Mutations in a nanobody against EscE

The target was an EscE/YscE/SsaE family type III secretion needle protein co-chaperone from Gammaproteobacteria.

Target sequence: MARTERSFTSEIPDMTDVNDEPWFSTQQQLIDDERGVERDALLQKLADSARSVKRQMDAGVTPGEFARLDKLRLGLEAATDVVASVWRRHHPA

Starting nanobody, numbered sequentially along the chain: QVQLVESGGGLVQPGRSLRLSCAASGYTLDAYRMAWYRQAPGKQRELVASISIFDTTTYADSVKGRFTISRDNGKNTVYLQMNSLKPEDTAVYYCNVYYTDYWGQGTQVTVSS

Folding the sequences together gives this model.
Amino acid sequence: MARTERSFTSEIPDMTDVNDEPWFSTQQQLIDDERGVERDALLQKLADSARSVKRQMDAGVTPGEFARLDKLRLGLEAATDVVASVWRRHHPA
Amino acid sequence: QVQLVESGGGLVQPGRSLRLSCAASGYTLDAYRMAWYRQAPGKQRELVASISIFDTTTYADSVKGRFTISRDNGKNTVYLQMNSLKPEDTAVYYCNVYYTDYWGQGTQVTVSS
């Protein structure tokens, strides 16, 4: 059983986190991004994903798959807002 | 280069309607959240409405129920339908790619009796 070790090991940094920089690295990229180049690149990737989700939903899927795609749609909208909001917070006009 | 061009502003009487258009070039609007802002003389620019890539909309409290943002991706154009206009809606209205520095040059809306 792996139950007894799960929470303790998740709080300790490991080697994969040193070279994998998920949201925290993305946030630093947005902080350093004075001209909005990284912001635009991230927004474009999110938009490409959103177009794919919309095409799948429009193509007719089972009710269960539609529910999964709708949650992904909401997540993509939230991610877009977070990227843009983080950028604006660190680059006030 | 991104270019946004607003049109449809004018002088109208209170209670009337206007429809603003924002045509984009160099940019496909269906990929981004788009927004309308307005700036009255002596005031800060304020968000009026936004529309997401999934057509989810938001509105400033002062315009809810009167203004409607929409888009036509086939024409690469965003619209702001402004109904029941009031003198306090008088401003230069700007189209914007949300949270960016991509702005149009603005269109004047004047509501006066």
């Amino acid at each position: 059983m792996a139950r007894t070790e799960r929470s303790f090991t998740s709080e300790i940094p490991d080697m994969t986190d040193v070279n994998d920089e998920p949201w925290f690295s993305t946030q630093q990229q947005l902080i350093d991004d004075e001209r909005g180049v990284e912001r635009d690149a991230l927004l474009q990737k999110l938009a490409d994903s959103a177009r794919s989700v919309k095409r799948q939903m429009d193509a007719g899927v089972t009710p269960g798959e539609f529910a999964r795609l709708d949650k992904l749609r909401l997540g993509l909208e939230a991610a877009t807002d977070v990227v843009a909001s983080v950028w604006r917070r660190h680059h006030p006009a | 280069q991104v270019q946004l061009v607003e049109s449809g502003g004018g002088l109208v009487q209170p209670g009337r309607s206007l429809r603003l258009s924002c045509a984009a070039s160099g940019y496909t609007l269906d990929a981004y959240r788009m927004a309308w802002y307005r700036q009255a003389p002596g005031k800060q620019r304020e968000l009026v409405a936004s529309i997401s890539i999934f057509d989810t909309t938001t509105y400033a409290d002062s315009v809810k129920g009167r203004f409607t943002i929409s888009r036509d991706n086939g024409k690469n154009t965003v619209y702001l339908q402004m109904n029941s206009l009031k003198p306090e809606d008088t401003a230069v209205y700007y189209c914007n790619v949300y949270y960016t520095d991509y702005w149009g040059q603005g269109t004047q809306v004047t509501v006066s009796s």

All structures and binding outcomes here are predictions, with no experimental measurements behind them.

1. With p.Leu29Arg, the binder likely ranked above the starting design, and this mutant became the baseline. Neither side chain at this CDR1 position made steady contact with the target, so the benefit was probably indirect. The pose shifted: binder Tyr32 moved from target Leu43 to Ala50, Glu77 and Thr80, while binder Arg33 and Ser52 lost their respective bonds to target Asp81 and Glu77.

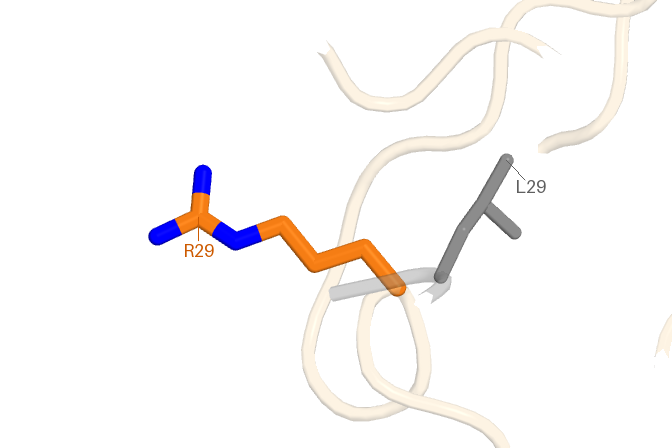
Close-up of p.Leu29Arg with the old binder laid onto the new pose, old side chain gray and new orange; target residues, blue elsewhere, are too distant to appear. Dashes in these pictures mark polar contacts in a single prediction; the text goes by what most predictions agree on, which may be fewer bonds.

2. Carrying p.Ile53Met, the binder was predicted to attach less firmly than the baseline. In CDR2, Ile53 had rested against target Ala47, Ala50 and Arg51, and methionine lost the Ala50 contact. A flexible, unbranched chain may have fitted this helical surface less snugly.

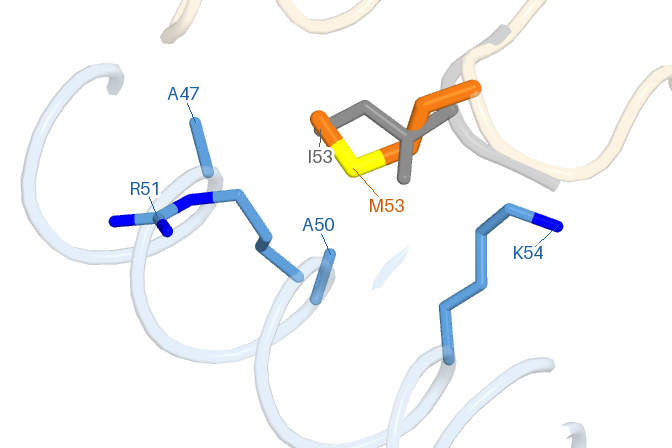
The p.Ile53Met site with target Ala47, Ala50, Arg51 and Lys54.

3. With p.Ile53Phe applied, predicted binding was reduced. The ring kept target Ala50 and Arg51 but exchanged Ala47 for Lys54, and binder Tyr32, Arg33 and Ser52 regained their starting contacts. The extra bulk perhaps disturbed the baseline's packing.

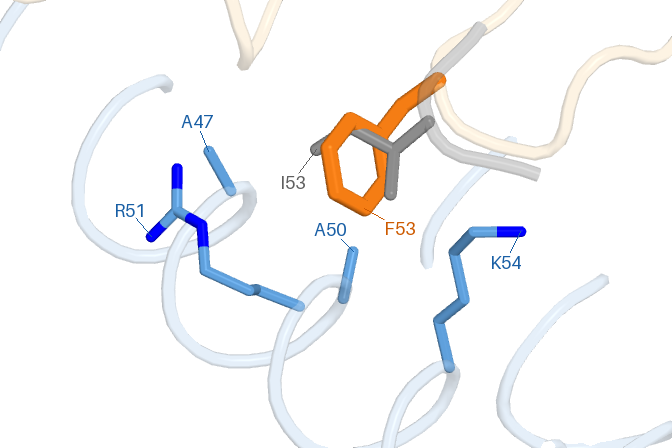
The p.Ile53Phe site with target Ala47, Ala50, Arg51 and Lys54.

4. Introduced into the baseline, p.Ile53Gly was a large setback for predicted binding. The mutant could not be placed reliably on the target. Glycine has no side chain to cover target Ala47, Ala50 and Arg51, and it may also have loosened the loop. The binder kept Ile53.

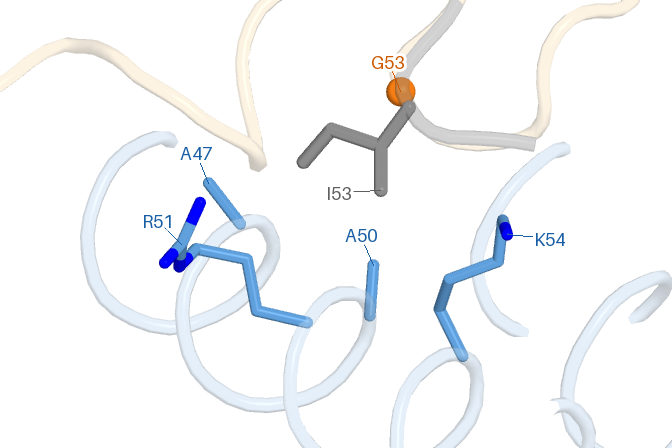
The p.Ile53Gly mutant laid onto the earlier pose, with target Ala47, Ala50, Arg51 and Lys54.

5. In mutant p.Tyr99Leu, computed binding was enhanced, and the mutation was carried forward. This CDR3 tyrosine had touched target Ala84 and Arg88, whereas leucine touched only Ala84. Losing a contact does not explain a gain, although a smaller aliphatic side chain may have suited the surface around the alanine's methyl group.

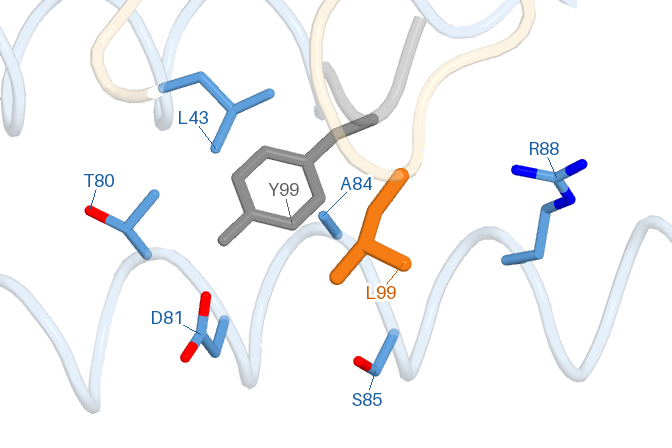
View of p.Tyr99Leu with target Asp81, Ala84, Ser85 and Arg88.

6. With p.Leu99Phe, p.Thr100Val and p.Tyr102Ile, the binder likely ranked far below the baseline. The original residues had met target Ala84, Arg39 and Asp40, respectively, and the mutant gave no trustworthy pose. Isoleucine cannot reproduce tyrosine's side-chain hydrogen bond to target Asp40, but the three mutations' effects could not be separated.

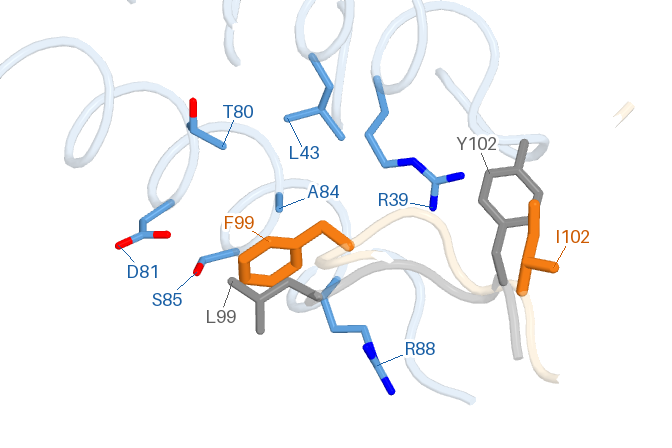
Mutations p.Leu99Phe and p.Tyr102Ile laid onto the earlier pose, with target Arg39, Leu43, Ala84 and Arg88.

7. Carrying p.Phe54Tyr, p.Tyr98Leu and p.Thr100Arg, the binder was expected to attach far less firmly, and its placement was uncertain. In the baseline, Phe54 lay against target Ala50, Val53, Lys54 and Arg73, Tyr98 grazed target Asp81 and Ala84, and Thr100 met target Arg39. Burying a hydroxyl or bringing two arginines together could have been costly, though neither was tested alone.

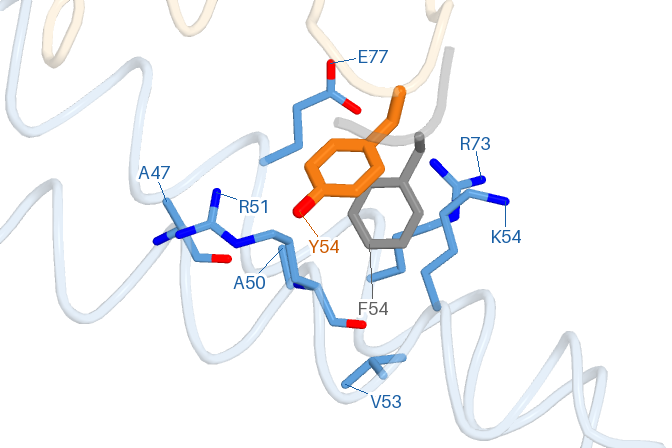
View of p.Phe54Tyr with target Ala50, Val53, Lys54, Arg73 and Glu77.

8. With p.Tyr32Phe applied, modelled binding was enhanced, giving a new baseline. Tyrosine had contacted target Ala50, Glu77 and Thr80, hydrogen bonding to the glutamate. Phenylalanine gave up that bond but added target Ala47 and Leu76, and binder Phe54 gained contact with target Glu77. Without its hydroxyl, the ring apparently settled better into this largely nonpolar patch.

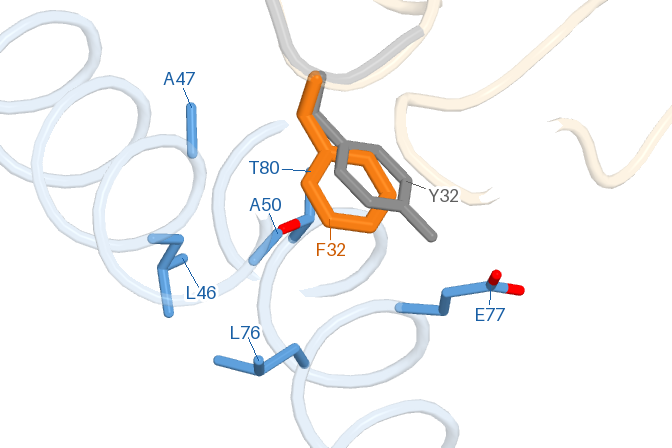
The p.Tyr32Phe site with target Ala47, Ala50, Leu76, Glu77 and Thr80.

9. Introduced together, p.Arg29Leu, p.Phe32Tyr and p.Asp101Glu were a predicted improvement for binding, and all were kept. The pose shifted, and the restored Tyr32 lay against target Leu43 and Asp40, hydrogen bonding to the latter. Binder Arg33 switched its salt bridge from target Glu77 to Asp81, while binder residue 29 still made no steady contact. Glu101 preserved the aspartate's salt bridge to target Arg39 but lost its contact with target Trp87. This mutant alone could not show which mutation helped.

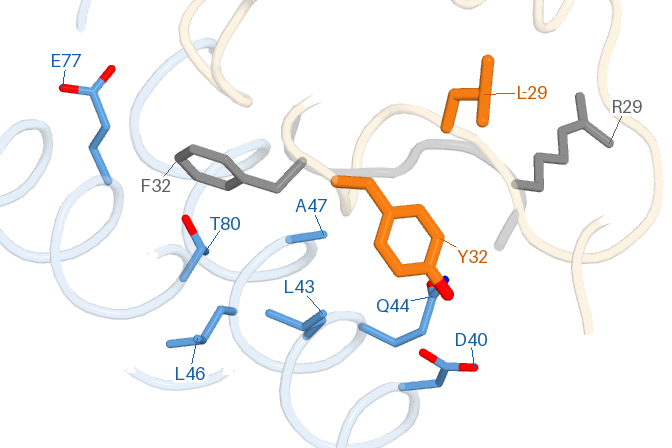
Mutations p.Phe32Tyr and p.Arg29Leu with target Asp40, Leu43, Gln44 and Glu77.

10. With p.Tyr32Phe, p.Arg33Tyr and p.Leu99Tyr, the binder likely ranked far below the new baseline. Phe32 touched target Leu43 and Gln44 without the hydrogen bond to Asp40, and Tyr33 touched target Thr80 without the salt bridge to Asp81. Tyr99 met target Asp81 and Ala84, where leucine had covered Ala84, Ser85 and Arg88. The loss of polar anchors plausibly contributed.

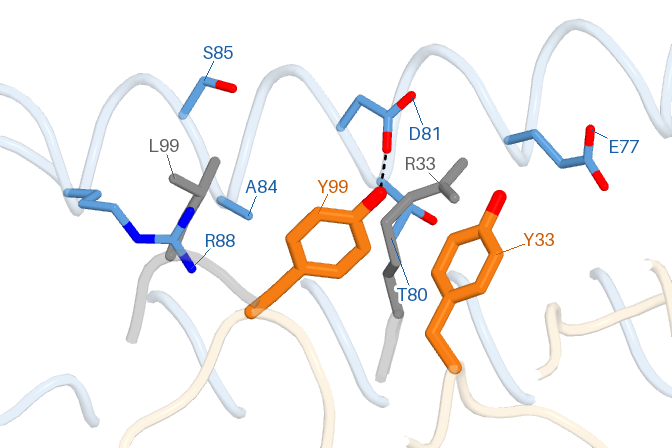
Mutations p.Leu99Tyr and p.Arg33Tyr with target Thr80, Asp81, Ala84 and Arg88.

11. Carrying p.Leu29Arg, p.Tyr32Phe and p.Arg33Tyr, the binder was predicted to hold less firmly. In a shifted pose, Arg29 paired with target Asp48 but approached the like charge of target Arg51. Phe32 left target Asp40 for the patch around Ala50 and Leu76, and Tyr33 replaced the salt bridge to target Asp81 with a hydrogen bond. The new contacts seemingly did not repay the losses, which included binder Asp30's salt bridge to target Arg51.

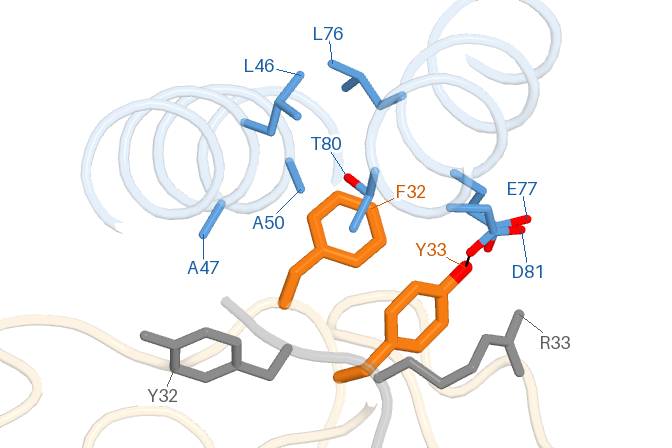
Mutations p.Tyr32Phe and p.Arg33Tyr with target Ala50, Leu76, Thr80 and Asp81.

12. With p.Leu29Arg applied alone, computed binding was reduced. As in the first mutant, the arginine found no steady partner, the pose shifted, binder Tyr32 moved toward target Ala50 and Glu77, and binder Arg33 lost target Asp81. This time Tyr32 also surrendered a hydrogen bond to target Asp40, which may explain the opposite outcome.

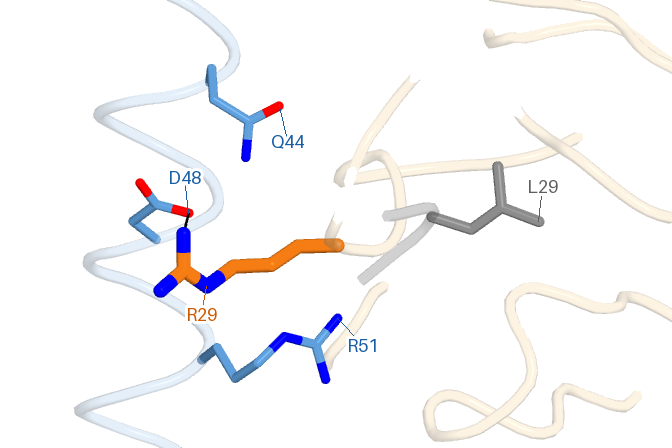
View of p.Leu29Arg, the old binder laid onto the new pose, with target Gln44, Asp48 and Arg51.

13. Introduced into the baseline, p.Glu101Asp was a setback for predicted binding. Aspartate kept the salt bridge to target Arg39 and added contact with target Trp87, but binder Tyr32 lost its hydrogen bond to target Asp40. Glutamate's extra methylene may have allowed both polar interactions to form at once.

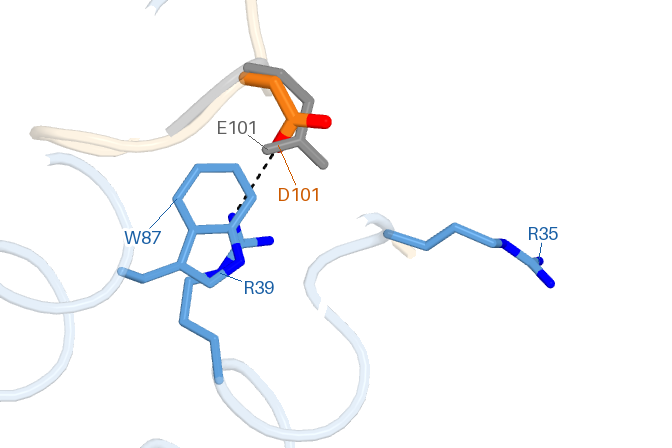
The p.Glu101Asp site with target Arg35, Arg39 and Trp87.

14. In mutant p.Leu99Tyr, modelled binding was greatly diminished. Both side chains contacted target Ala84, Ser85 and Arg88, so the local contacts did not explain the drop. Binder Tyr32 again lost its hydrogen bond to target Asp40, suggesting that the larger ring affected the fit elsewhere.

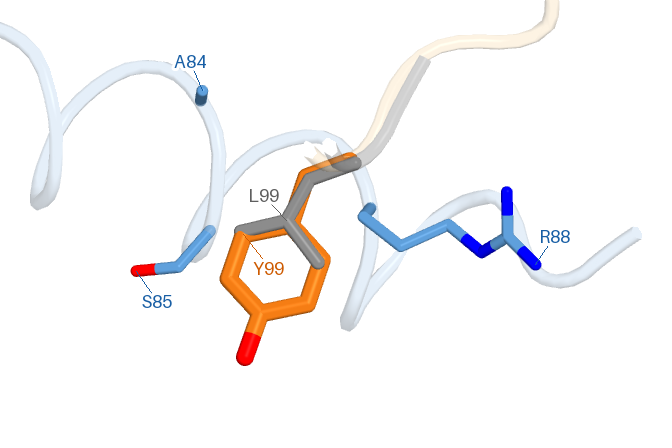
View of p.Leu99Tyr with target Ala84, Ser85 and Arg88.

15. With p.Thr58Asn, the binder likely ranked alongside the baseline, which was left unchanged. Neither residue at this CDR2 position engaged the target consistently, so exchanging one small polar side chain for another presumably mattered little.

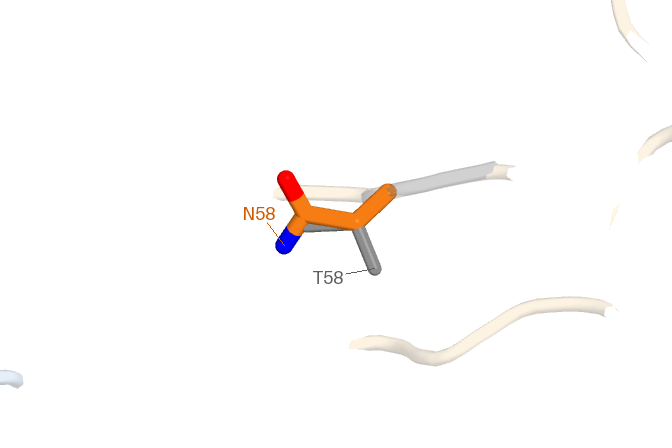
The p.Thr58Asn site, with no target residue near enough to draw.

16. Carrying p.Leu29Arg, p.Tyr32Phe and p.Leu99Tyr, the binder was expected to attach less firmly. The pose shifted, with Arg29 pairing with target Asp48 near the positive Arg51, and Phe32 leaving target Asp40 for the Ala50 and Leu76 patch. Tyr99 hydrogen bonded to target Asp81, which binder Arg33 abandoned for target Glu77. This rearrangement may have softened the large penalty of p.Leu99Tyr alone.

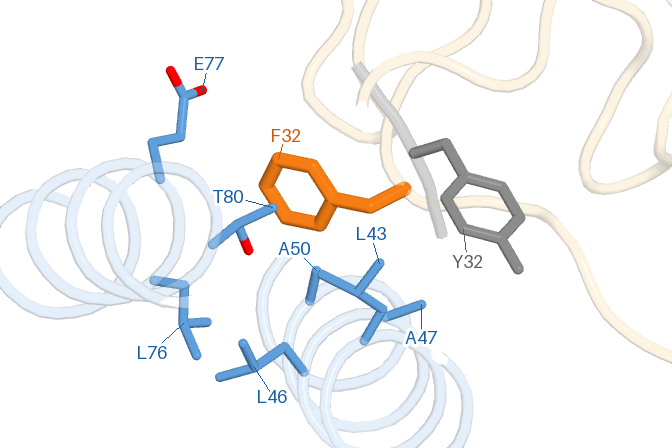
View of p.Tyr32Phe with target Leu43, Ala47, Ala50, Leu76 and Thr80.

17. With p.Leu29Arg, p.Arg33Tyr and p.Leu99Tyr applied, predicted binding was sharply reduced. Arg29 only brushed target Gln44, Tyr33 traded the salt bridge to target Asp81 for a hydrogen bond to Glu77, and Tyr99 bonded to target Asp81. As the pose shifted, binder Tyr32 left target Asp40 and Leu43. The new hydrogen bonds apparently could not compensate.

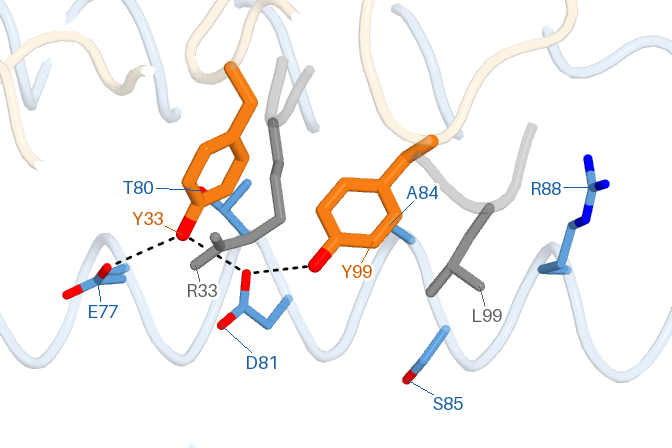
Mutations p.Leu99Tyr and p.Arg33Tyr with target Glu77, Thr80, Asp81 and Ala84.

The best design was mutant 9, which differed from the start only by p.Tyr99Leu and p.Asp101Glu. It was predicted to bind far better than the start, with a confidently modelled interface.

Final sequence: QVQLVESGGGLVQPGRSLRLSCAASGYTLDAYRMAWYRQAPGKQRELVASISIFDTTTYADSVKGRFTISRDNGKNTVYLQMNSLKPEDTAVYYCNVYLTEYWGQGTQVTVSS

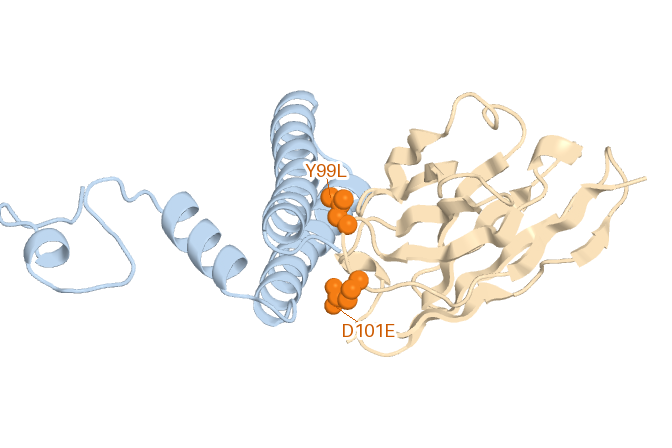
The final complex, target pale blue and binder pale orange, with side chains that differ from the start as orange spheres.

The predictions favored a binder that combined nonpolar packing on the target's helices with complementary charges. Binder Phe54 covered the patch around target Ala50, Val53 and Leu76. Beside it, isoleucine did better at position 53 than methionine, phenylalanine or glycine, although these were compared in an earlier pose. At binder position 99, facing target Ala84, leucine was preferred to tyrosine.

The favored salt bridges joined binder Asp30, Arg33 and Glu101 to target Arg51, Asp81 and Arg39, respectively, with glutamate preferred to aspartate at 101. Binder Tyr32 and Tyr102 hydrogen bonded to target Asp40, and binder Ser52 and Thr56 to target Glu77. Arg29 and Phe32 helped only in earlier baselines, where the binder's residue 32 ended up facing target Ala50. In the final design, the predictions argued against changes that cost Tyr32 its bond to target Asp40: every mutant that lost it fared worse, even when the mutation lay in another loop.